Variants of an antibody Fv against a Sporosarcina protease inhibitor I9 family protein

The target is a protease inhibitor I9 family protein from Sporosarcina: MKPRITIGSEVDIHTLEFVQVIIEFSTPPAHILMRTSQNISVEEGNERVQKSYEDFQKELSILLKEEGYSYTILHRYTASLNGVAMELQGIAIQQLLSSQVIQGIYPNREMRIPEKPLM

The starting Fv, numbered sequentially along each chain, is: VH: EVQLVESGAEVKKPGSSVKVSCKASGDTSSLGGLSWVRQAPGQGLEWMGGIFAKLGTTNYAQKFQGRVTITADESTSTAYMELSSLRSEDTAVYYCARKLKYSPDSGGPPGSLGVWGQGTTVTVSS VL: QSALTQPASVSGSLGQSVTISCTGSSSDVGGYLFVSWYQQHPGKAPNLMIYDTNRASGVSNRFSGSKSGNTASLTISGLQAEDEADYYCSSYANNLSWVFGGGTKLTVL

Co-folded model of the target and the binder:
């Protein structure tokens, strides 16, 4: 069964231009694993998180590098999100829809949270 | 310079299964992303499903979900398509086809099937 | 019931031009996005001619692809007898599903 991958509506998968995206992995961060799984130590949580990244890197080699696409991992997240920021051509994102590791792909935008007015 | 060679023609009875092979050869023998497309006599092309061979990831057309199984063996550079519970309307030519790799010089989009096998005729009759 | 609609047939005289349309049934990404064109002579496997708007390697410059809105077009100029064939468009449908148009028979008069 092929996993469903969410793509944010503003992600342009048609462009030849390089875009920056946030890739969210299906494996949650370790602290979430510890809350939602019985008997998961911090070390076991971290091992699952590290395994997900290693699996992701294997997928990138197979789906992108060997298929002629370039990419750059910009940053790795392990705290509030397990995933990466990366840069690649928009058309290359379509290759990632075959991933077993990815849960979501979103634009790498600064989330502007408006300051709430004081009452 | 990649070539795809399919297994020979098959005659099958209704209710049986068929397994068609597709072997890659040439300068690079990697299967990459490979699709199966069939064509009934006098009809158009119909995508059945595909596999990204090194990952084993498959995707099947809804019409064939549950009846088709696509596998790959990278050690022999061979993909397989098995269609079960055959009916007379499954009589068709079955093609394997490989996705083009991206090249910056050509700039082609994903999803183009650039290399095709010669086709395997499967006849389902009583 | 294809997501891509092609005319069933087109015809043209030797030396003239024809255009074959391929229209998505949806305004979403999968119904338009990267339309490829395949030529198929009787008894032969399909052959990639155009991917998006680019000619495949070895394809004559008489073949060109274009797109506008939800429609892709294949134009064949300077028609020759060997151009008589079936032509299929194809694209990714939503979430990696492939779809082919119903095909267009080109007759060269």
């Amino acid at each position: 069964m092929k996993p469903r991958i969410t793509i944010g509506s503003e992600v342009d998968i048609h462009t030849l231009e390089f875009v920056q995206v946030i890739i969210e992995f299906s494996t949650p961060p370790a602290h979430i694993l510890m809350r939602t799984s019985q008997n998961i130590s911090v070390e076991e949580g971290n091992e699952r998180v590290q395994k997900s990244y290693e699996d992701f890197q294997k997928e990138l080699s197979i789906l992108l590098k060997e298929e002629g696409y370039s990419y750059t991992i910009l940053h790795r997240y392990t705290a509030s999100l397990n995933g990466v920021a990366m840069e690649l051509q928009g058309i290359a994102i379509q290759q990632l829809l075959s991933s077993q590791v990815i849960q979501g792909i979103y634009p790498n935008r600064e989330m502007r949270i408006p300051e709430k007015p004081l009452m | 310079e990649v070539q795809l060679v399919e297994s020979g023609a098959e005659v099958k009875k209704p209710g049986s299964s068929v397994k068609v092979s597709c072997k890659a050869s040439g300068d690079t023998s990697s299967l990459g992303g490979l699709s199966w497309v069939r064509q009934a006599p006098g009809q158009g092309l119909e995508w059945m499903g595909g596999i990204f061979a090194k990952l084993g990831t498959t995707n099947y057309a809804q019409k064939f979900q549950g009846r088709v199984t696509i596998t790959a063996d990278e050690s022999t550079s061979t993909a397989y398509m098995e269609l079960s519970s055959l009916r007379s309307e499954d009589t068709a030519v079955y093609y394997c086809a490989r996705k083009l790799k991206y090249s910056p010089d050509s700039g082609g989009p994903p999803g183009s099937l650039g290399v095709w096998g010669q086709g395997t005729t499967v006849t389902v009759s009583s | 019931q294809s997501a891509l609609t092609q005319p069933a047939s087109v015809s043209g005289s030797l030396g003239q031009s024809v255009t074959i349309s391929c229209t998505g049934s949806s305004s979403d990404v999968g119904g338009y996005l990267f339309v490829s064109w395949y030529q198929q002579h009787p008894g032969k496997a399909p052959n990639l001619m155009i991917y998006d708007t680019n000619r495949a390697s070895g394809v004559s410059n008489r073949f060109s692809g274009s797109k506008s809105g939800n429609t892709a077009s294949l134009t064949i100029s300077g028609l020759q007898a060997e151009d008589e064939a079936d032509y299929y468009c194809s694209s990714y449908a939503n979430n990696l599903s492939w779809v082919f148009g119903g095909g267009t028979k080109l007759t060269v008069l």

All structures and binding effects described here are computed, and none has been measured.

Trial 1. Think of heavy-chain F52R/Y102H as neutral for predicted binding. F52 lies against target I62, L63 and E67; arginine keeps L63, gives up I62 and forms a salt bridge to E67. Histidine preserves both hydrogen bonds of Y102, backbone to backbone with target E67 and another to Q89, but no longer reaches I91. Gains and losses may cancel, and the starting design stays.

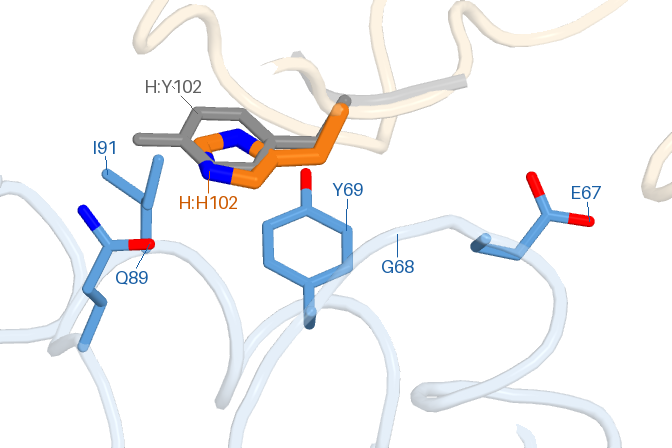
Heavy-chain Y102H, with the old side chain in gray, the new one in orange, and target E67, G68, Y69, Q89 and I91 in blue. Only one of the repeated predictions is pictured each time, with dashes for its possible hydrogen bonds; the text counts only contacts that most of the models share.

Trial 2. The modelled interface after heavy-chain R98L is plausibly less stable. R98, in CDR-H3, only grazes target E67, and leucine makes no lasting contact. The pose shifts, and despite new hydrogen bonds to target E66 and H14, heavy-chain Y102 comes off target G68. The arginine may help position the loop.

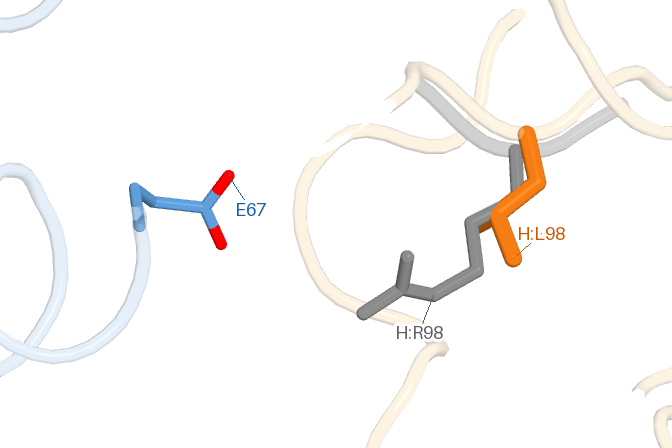
Heavy-chain R98L with target E67.

Trial 3. According to the structural model, heavy-chain L55H/Y102F greatly decreases binding. L55 normally rests on E59, I62 and L63 of a target helix, while Y102 hydrogen-bonds to target Q89. A polar ring on that helix or the missing hydroxyl could be costly, but the variant cannot be placed reliably, and neither mutation can be singled out.

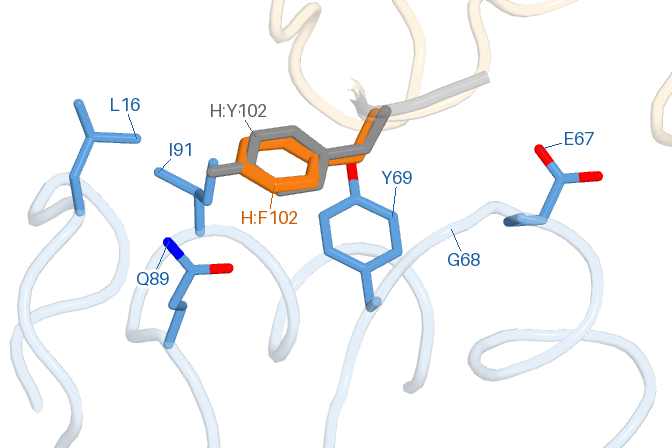
Heavy-chain Y102F with target L16, E67, G68, Y69, Q89 and I91.

Trial 4. Light-chain L96F probably makes no difference to predicted binding. The CDR-L3 leucine touches target K2, L97 and S98, whereas phenylalanine only brushes S98. Either that packing matters little, or a new hydrogen bond from heavy-chain T57 to target Q100 compensates.

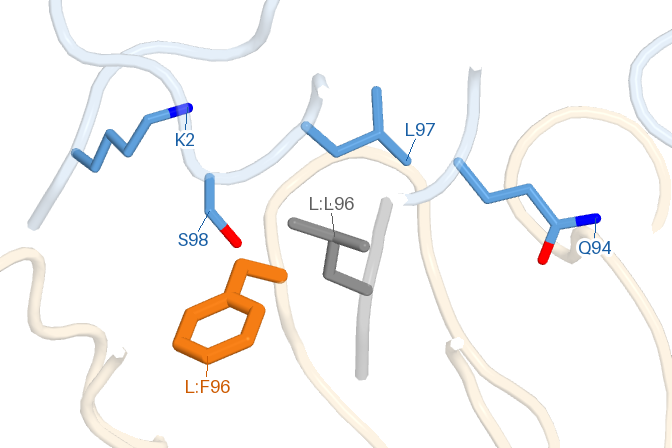
Light-chain L96F with target K2, Q94, L97 and S98.

Trial 5. Heavy-chain L55R, placed in the best design so far, shifts computed binding sharply for the worse. There is no trustworthy pose to inspect, but this time the loss traces to position 55 alone. The hydrophobic surface of target I62 and L63 presumably suits leucine much better than a long, charged side chain.

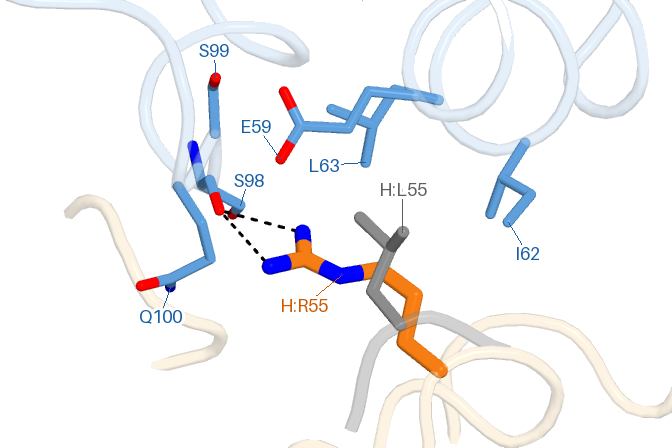
Heavy-chain L55R with target E59, I62, L63, S98, S99 and Q100.

Trial 6. Here the mutation is heavy-chain T57N, and predicted binding is essentially unaffected. This CDR-H2 residue stops packing against target S98 but still hydrogen-bonds to its backbone, which may be what counts. Elsewhere, light-chain Y32 picks up target I13 while heavy-chain P110 lets go of target I91.

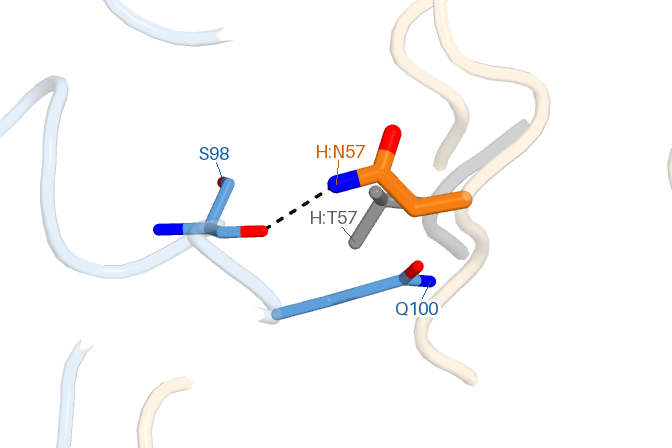
Heavy-chain T57N with target S98 and Q100.

Trial 7. Think of light-chain V29I as a neutral mutation for modelled binding. The CDR-L1 valine sits against target H14, and isoleucine finds no consistent partner, so that contact appears dispensable.

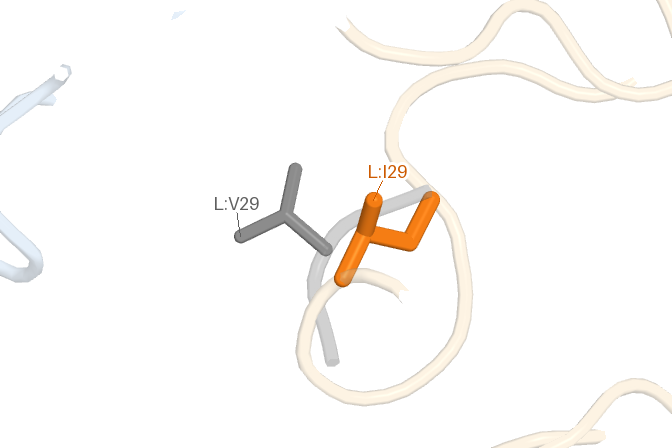
Light-chain V29I, with the old binder laid onto the new pose and no target residue near enough to draw.

Trial 8. The predicted interface after heavy-chain T57N/Y102L is plausibly less stable. N57 keeps the bond to the target S98 backbone and touches Q100. L102 only skims target E67 and Y69, losing the tyrosine's hydrogen bonds and broad packing, although heavy-chain P104 moves onto target G68 and Y69. Since T57N alone is neutral, Y102L is the likelier cause.

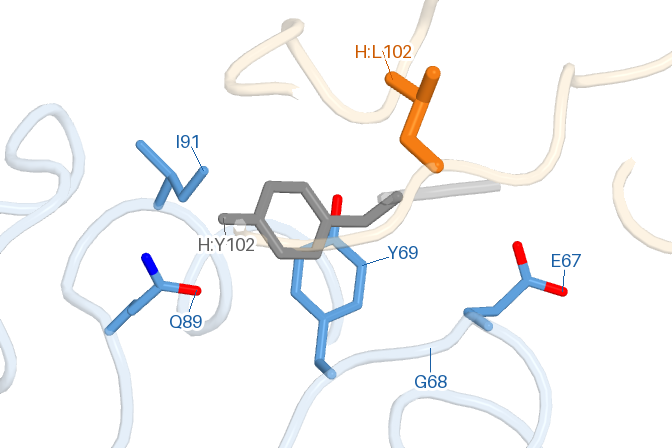
Heavy-chain Y102L with target E67, G68, Y69, Q89 and I91.

Trial 9. According to the structural model, heavy-chain G33E/G107P increases binding. In CDR-H1, E33 lightly touches target Q95 and S98, where glycine had no regular contact. In CDR-H3, proline turns a glancing contact with target L16 into real packing and may also stiffen the loop. Light-chain F34 gains target I13 as well. The credit cannot be divided, and both mutations are carried forward.

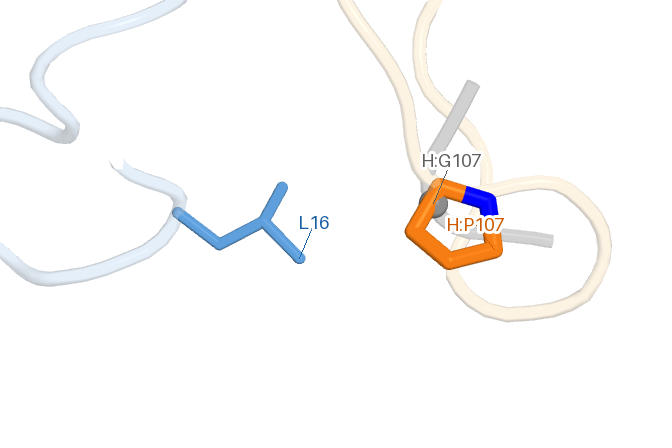
Heavy-chain G107P with target L16.

Trial 10. Heavy-chain G111F probably improves binding, going by the prediction. The glycine's backbone hydrogen bond to target Q94 gives way to a ring lying against I91 and Q94, and covering this helical surface plausibly repays the lost bond. Light-chain N94 also gains target L97, though heavy-chain P107 leaves target L16 and heavy-chain P110 leaves target Y69 and Q94. F111 joins the best design so far.

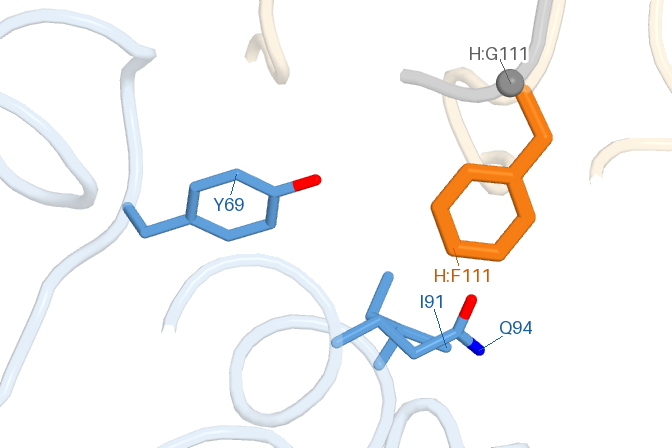
Heavy-chain G111F with target Y69, I91 and Q94, the old binder laid onto the new pose.

Trial 11. Heavy-chain Y102N, placed in the best design so far, leaves expected binding about where it was. Asparagine loses target Q89 and I91, but keeps the backbone bond to E67, still lies against G68 and Y69, and adds a hydrogen bond to the G68 backbone. Histidine also holds the E67 bond while leucine does not, which suggests that this backbone pairing matters more than an aromatic ring. Tyrosine stays.

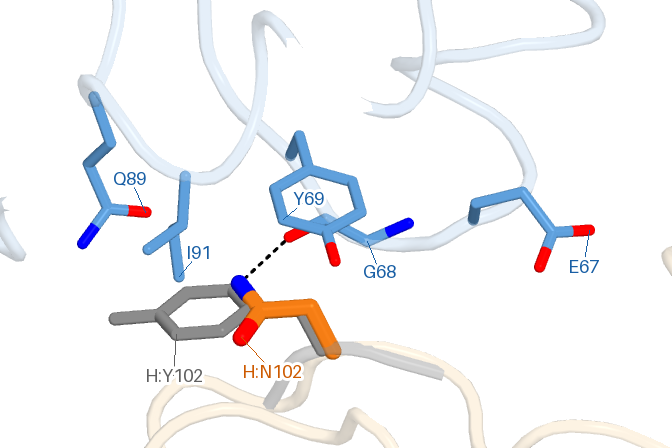
Heavy-chain Y102N with target E67, G68, Y69, Q89 and I91.

Trial 12. Here the mutations are heavy-chain F52M/K54V, and predicted binding is diminished. Methionine meets target I62, L63 and E67, as phenylalanine does. Valine keeps the lysine's contact with target I62 but cannot make its salt bridge to E66. The lost charge pair is the most visible explanation, though a poorer fit of methionine cannot be excluded.

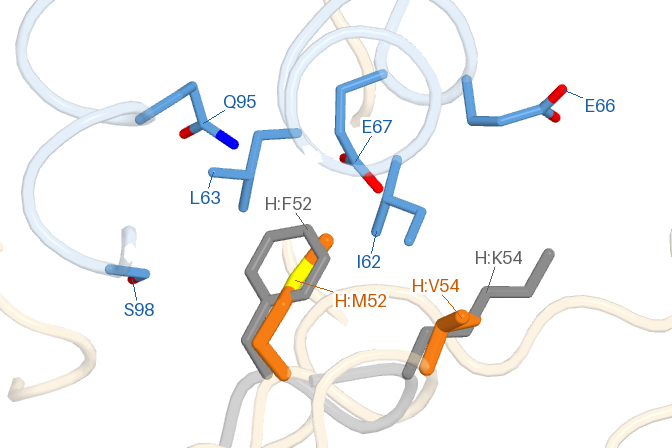
Heavy-chain F52M/K54V with target I62, L63, E66, E67, Q95 and S98.

Trial 13. Think of light-chain A93G as neutral for computed binding. Neither residue at this CDR-L3 position engages the target consistently, and the loop apparently tolerates losing the methyl group.

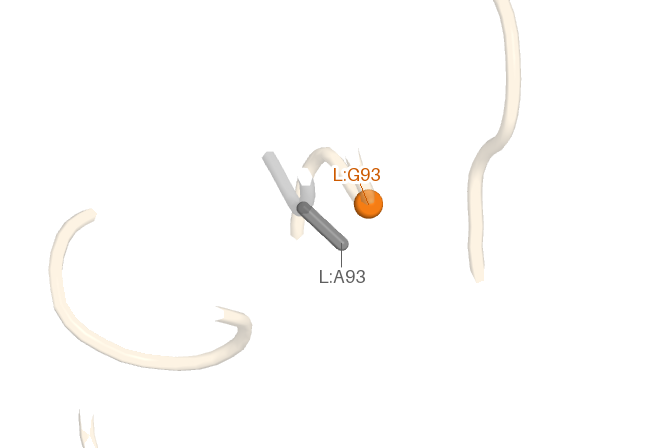
Light-chain A93G, with no target residue near enough to draw.

Trial 14. The modelled interface after heavy-chain P109A is plausibly more stable. P109 rests on target L16; alanine does not, and heavy-chain P107 takes over that contact. Meanwhile heavy-chain F111 loses target Q94 and light-chain F34 loses target H14. The contacts alone do not explain the gain, though removing a proline may let CDR-H3 settle more comfortably. A109 is carried forward.

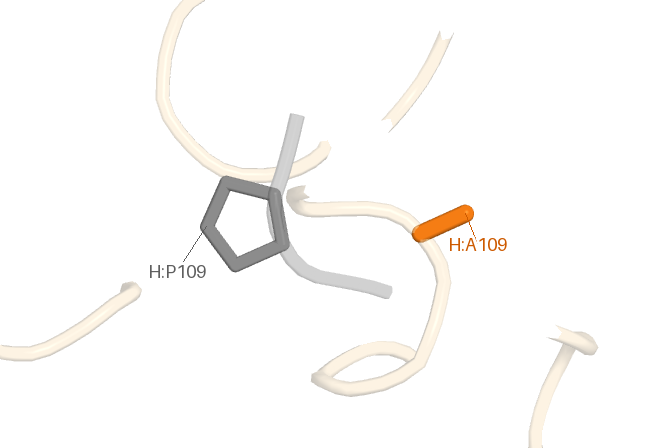
Heavy-chain P109A, with the old binder laid onto the new pose and no target residue near enough to draw.

Trial 15. According to the structural model, heavy-chain A109S with light-chain L33Y leaves binding much the same. Serine, like alanine, has no settled contact with the target. Tyrosine only grazes target H14, where leucine packs against it, again suggesting that individual contacts with this histidine count for little. Neither mutation is kept.

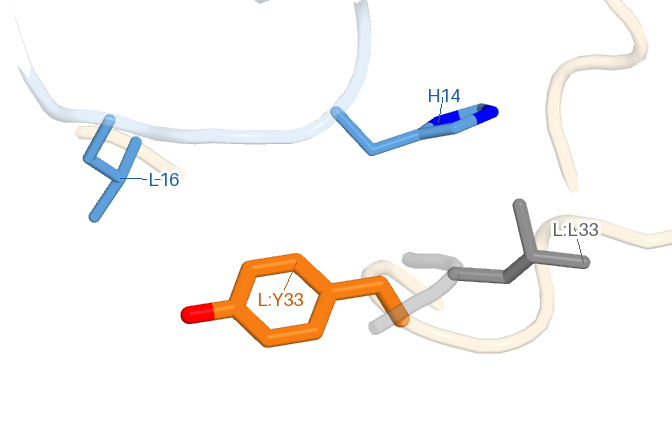
Light-chain L33Y with target H14 and L16.

The best design overall comes from trial 14 and carries heavy-chain G33E/G107P/P109A/G111F. It is predicted to bind far better than the start, with a confidently modelled interface. Its sequence is: VH: EVQLVESGAEVKKPGSSVKVSCKASGDTSSLGELSWVRQAPGQGLEWMGGIFAKLGTTNYAQKFQGRVTITADESTSTAYMELSSLRSEDTAVYYCARKLKYSPDSPGAPFSLGVWGQGTTVTVSS VL: QSALTQPASVSGSLGQSVTISCTGSSSDVGGYLFVSWYQQHPGKAPNLMIYDTNRASGVSNRFSGSKSGNTASLTISGLQAEDEADYYCSSYANNLSWVFGGGTKLTVL

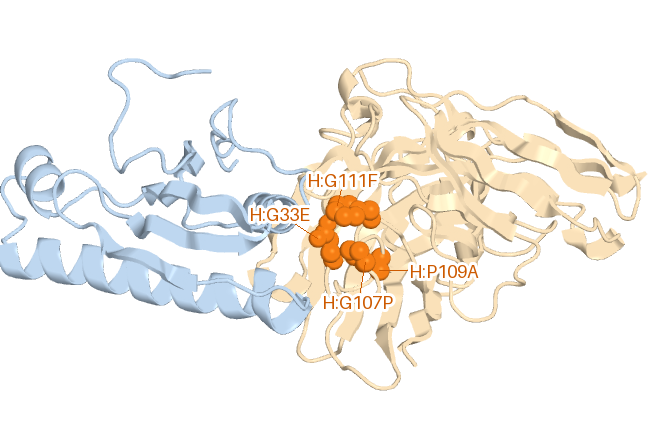
The final complex, with the target in pale blue, the binder in pale orange and the side chains that differ from the start as orange spheres.

The predictions favor an interface carried mainly by the heavy chain. In CDR-H2, that means hydrophobic F52 and L55 against target I62 and L63, a positive K54 beside target E66, and a small polar residue at 57 that hydrogen-bonds to the target S98 backbone. In CDR-H3, they favor a residue at 102 that preserves the backbone pairing with target E67, as tyrosine, histidine and asparagine do. They also favor phenylalanine at heavy-chain 111 over target I91, a small residue at 109, and proline at 107 against target L16, the last tested only together with heavy-chain E33. The light-chain positions tried, mostly around target H14 and L97, are more forgiving.

The changes to avoid, on these predictions, all lie in the heavy chain: above all arginine at 55 and the L55H/Y102F pair, then leucine at 98, the F52M/K54V pair, and probably leucine at 102.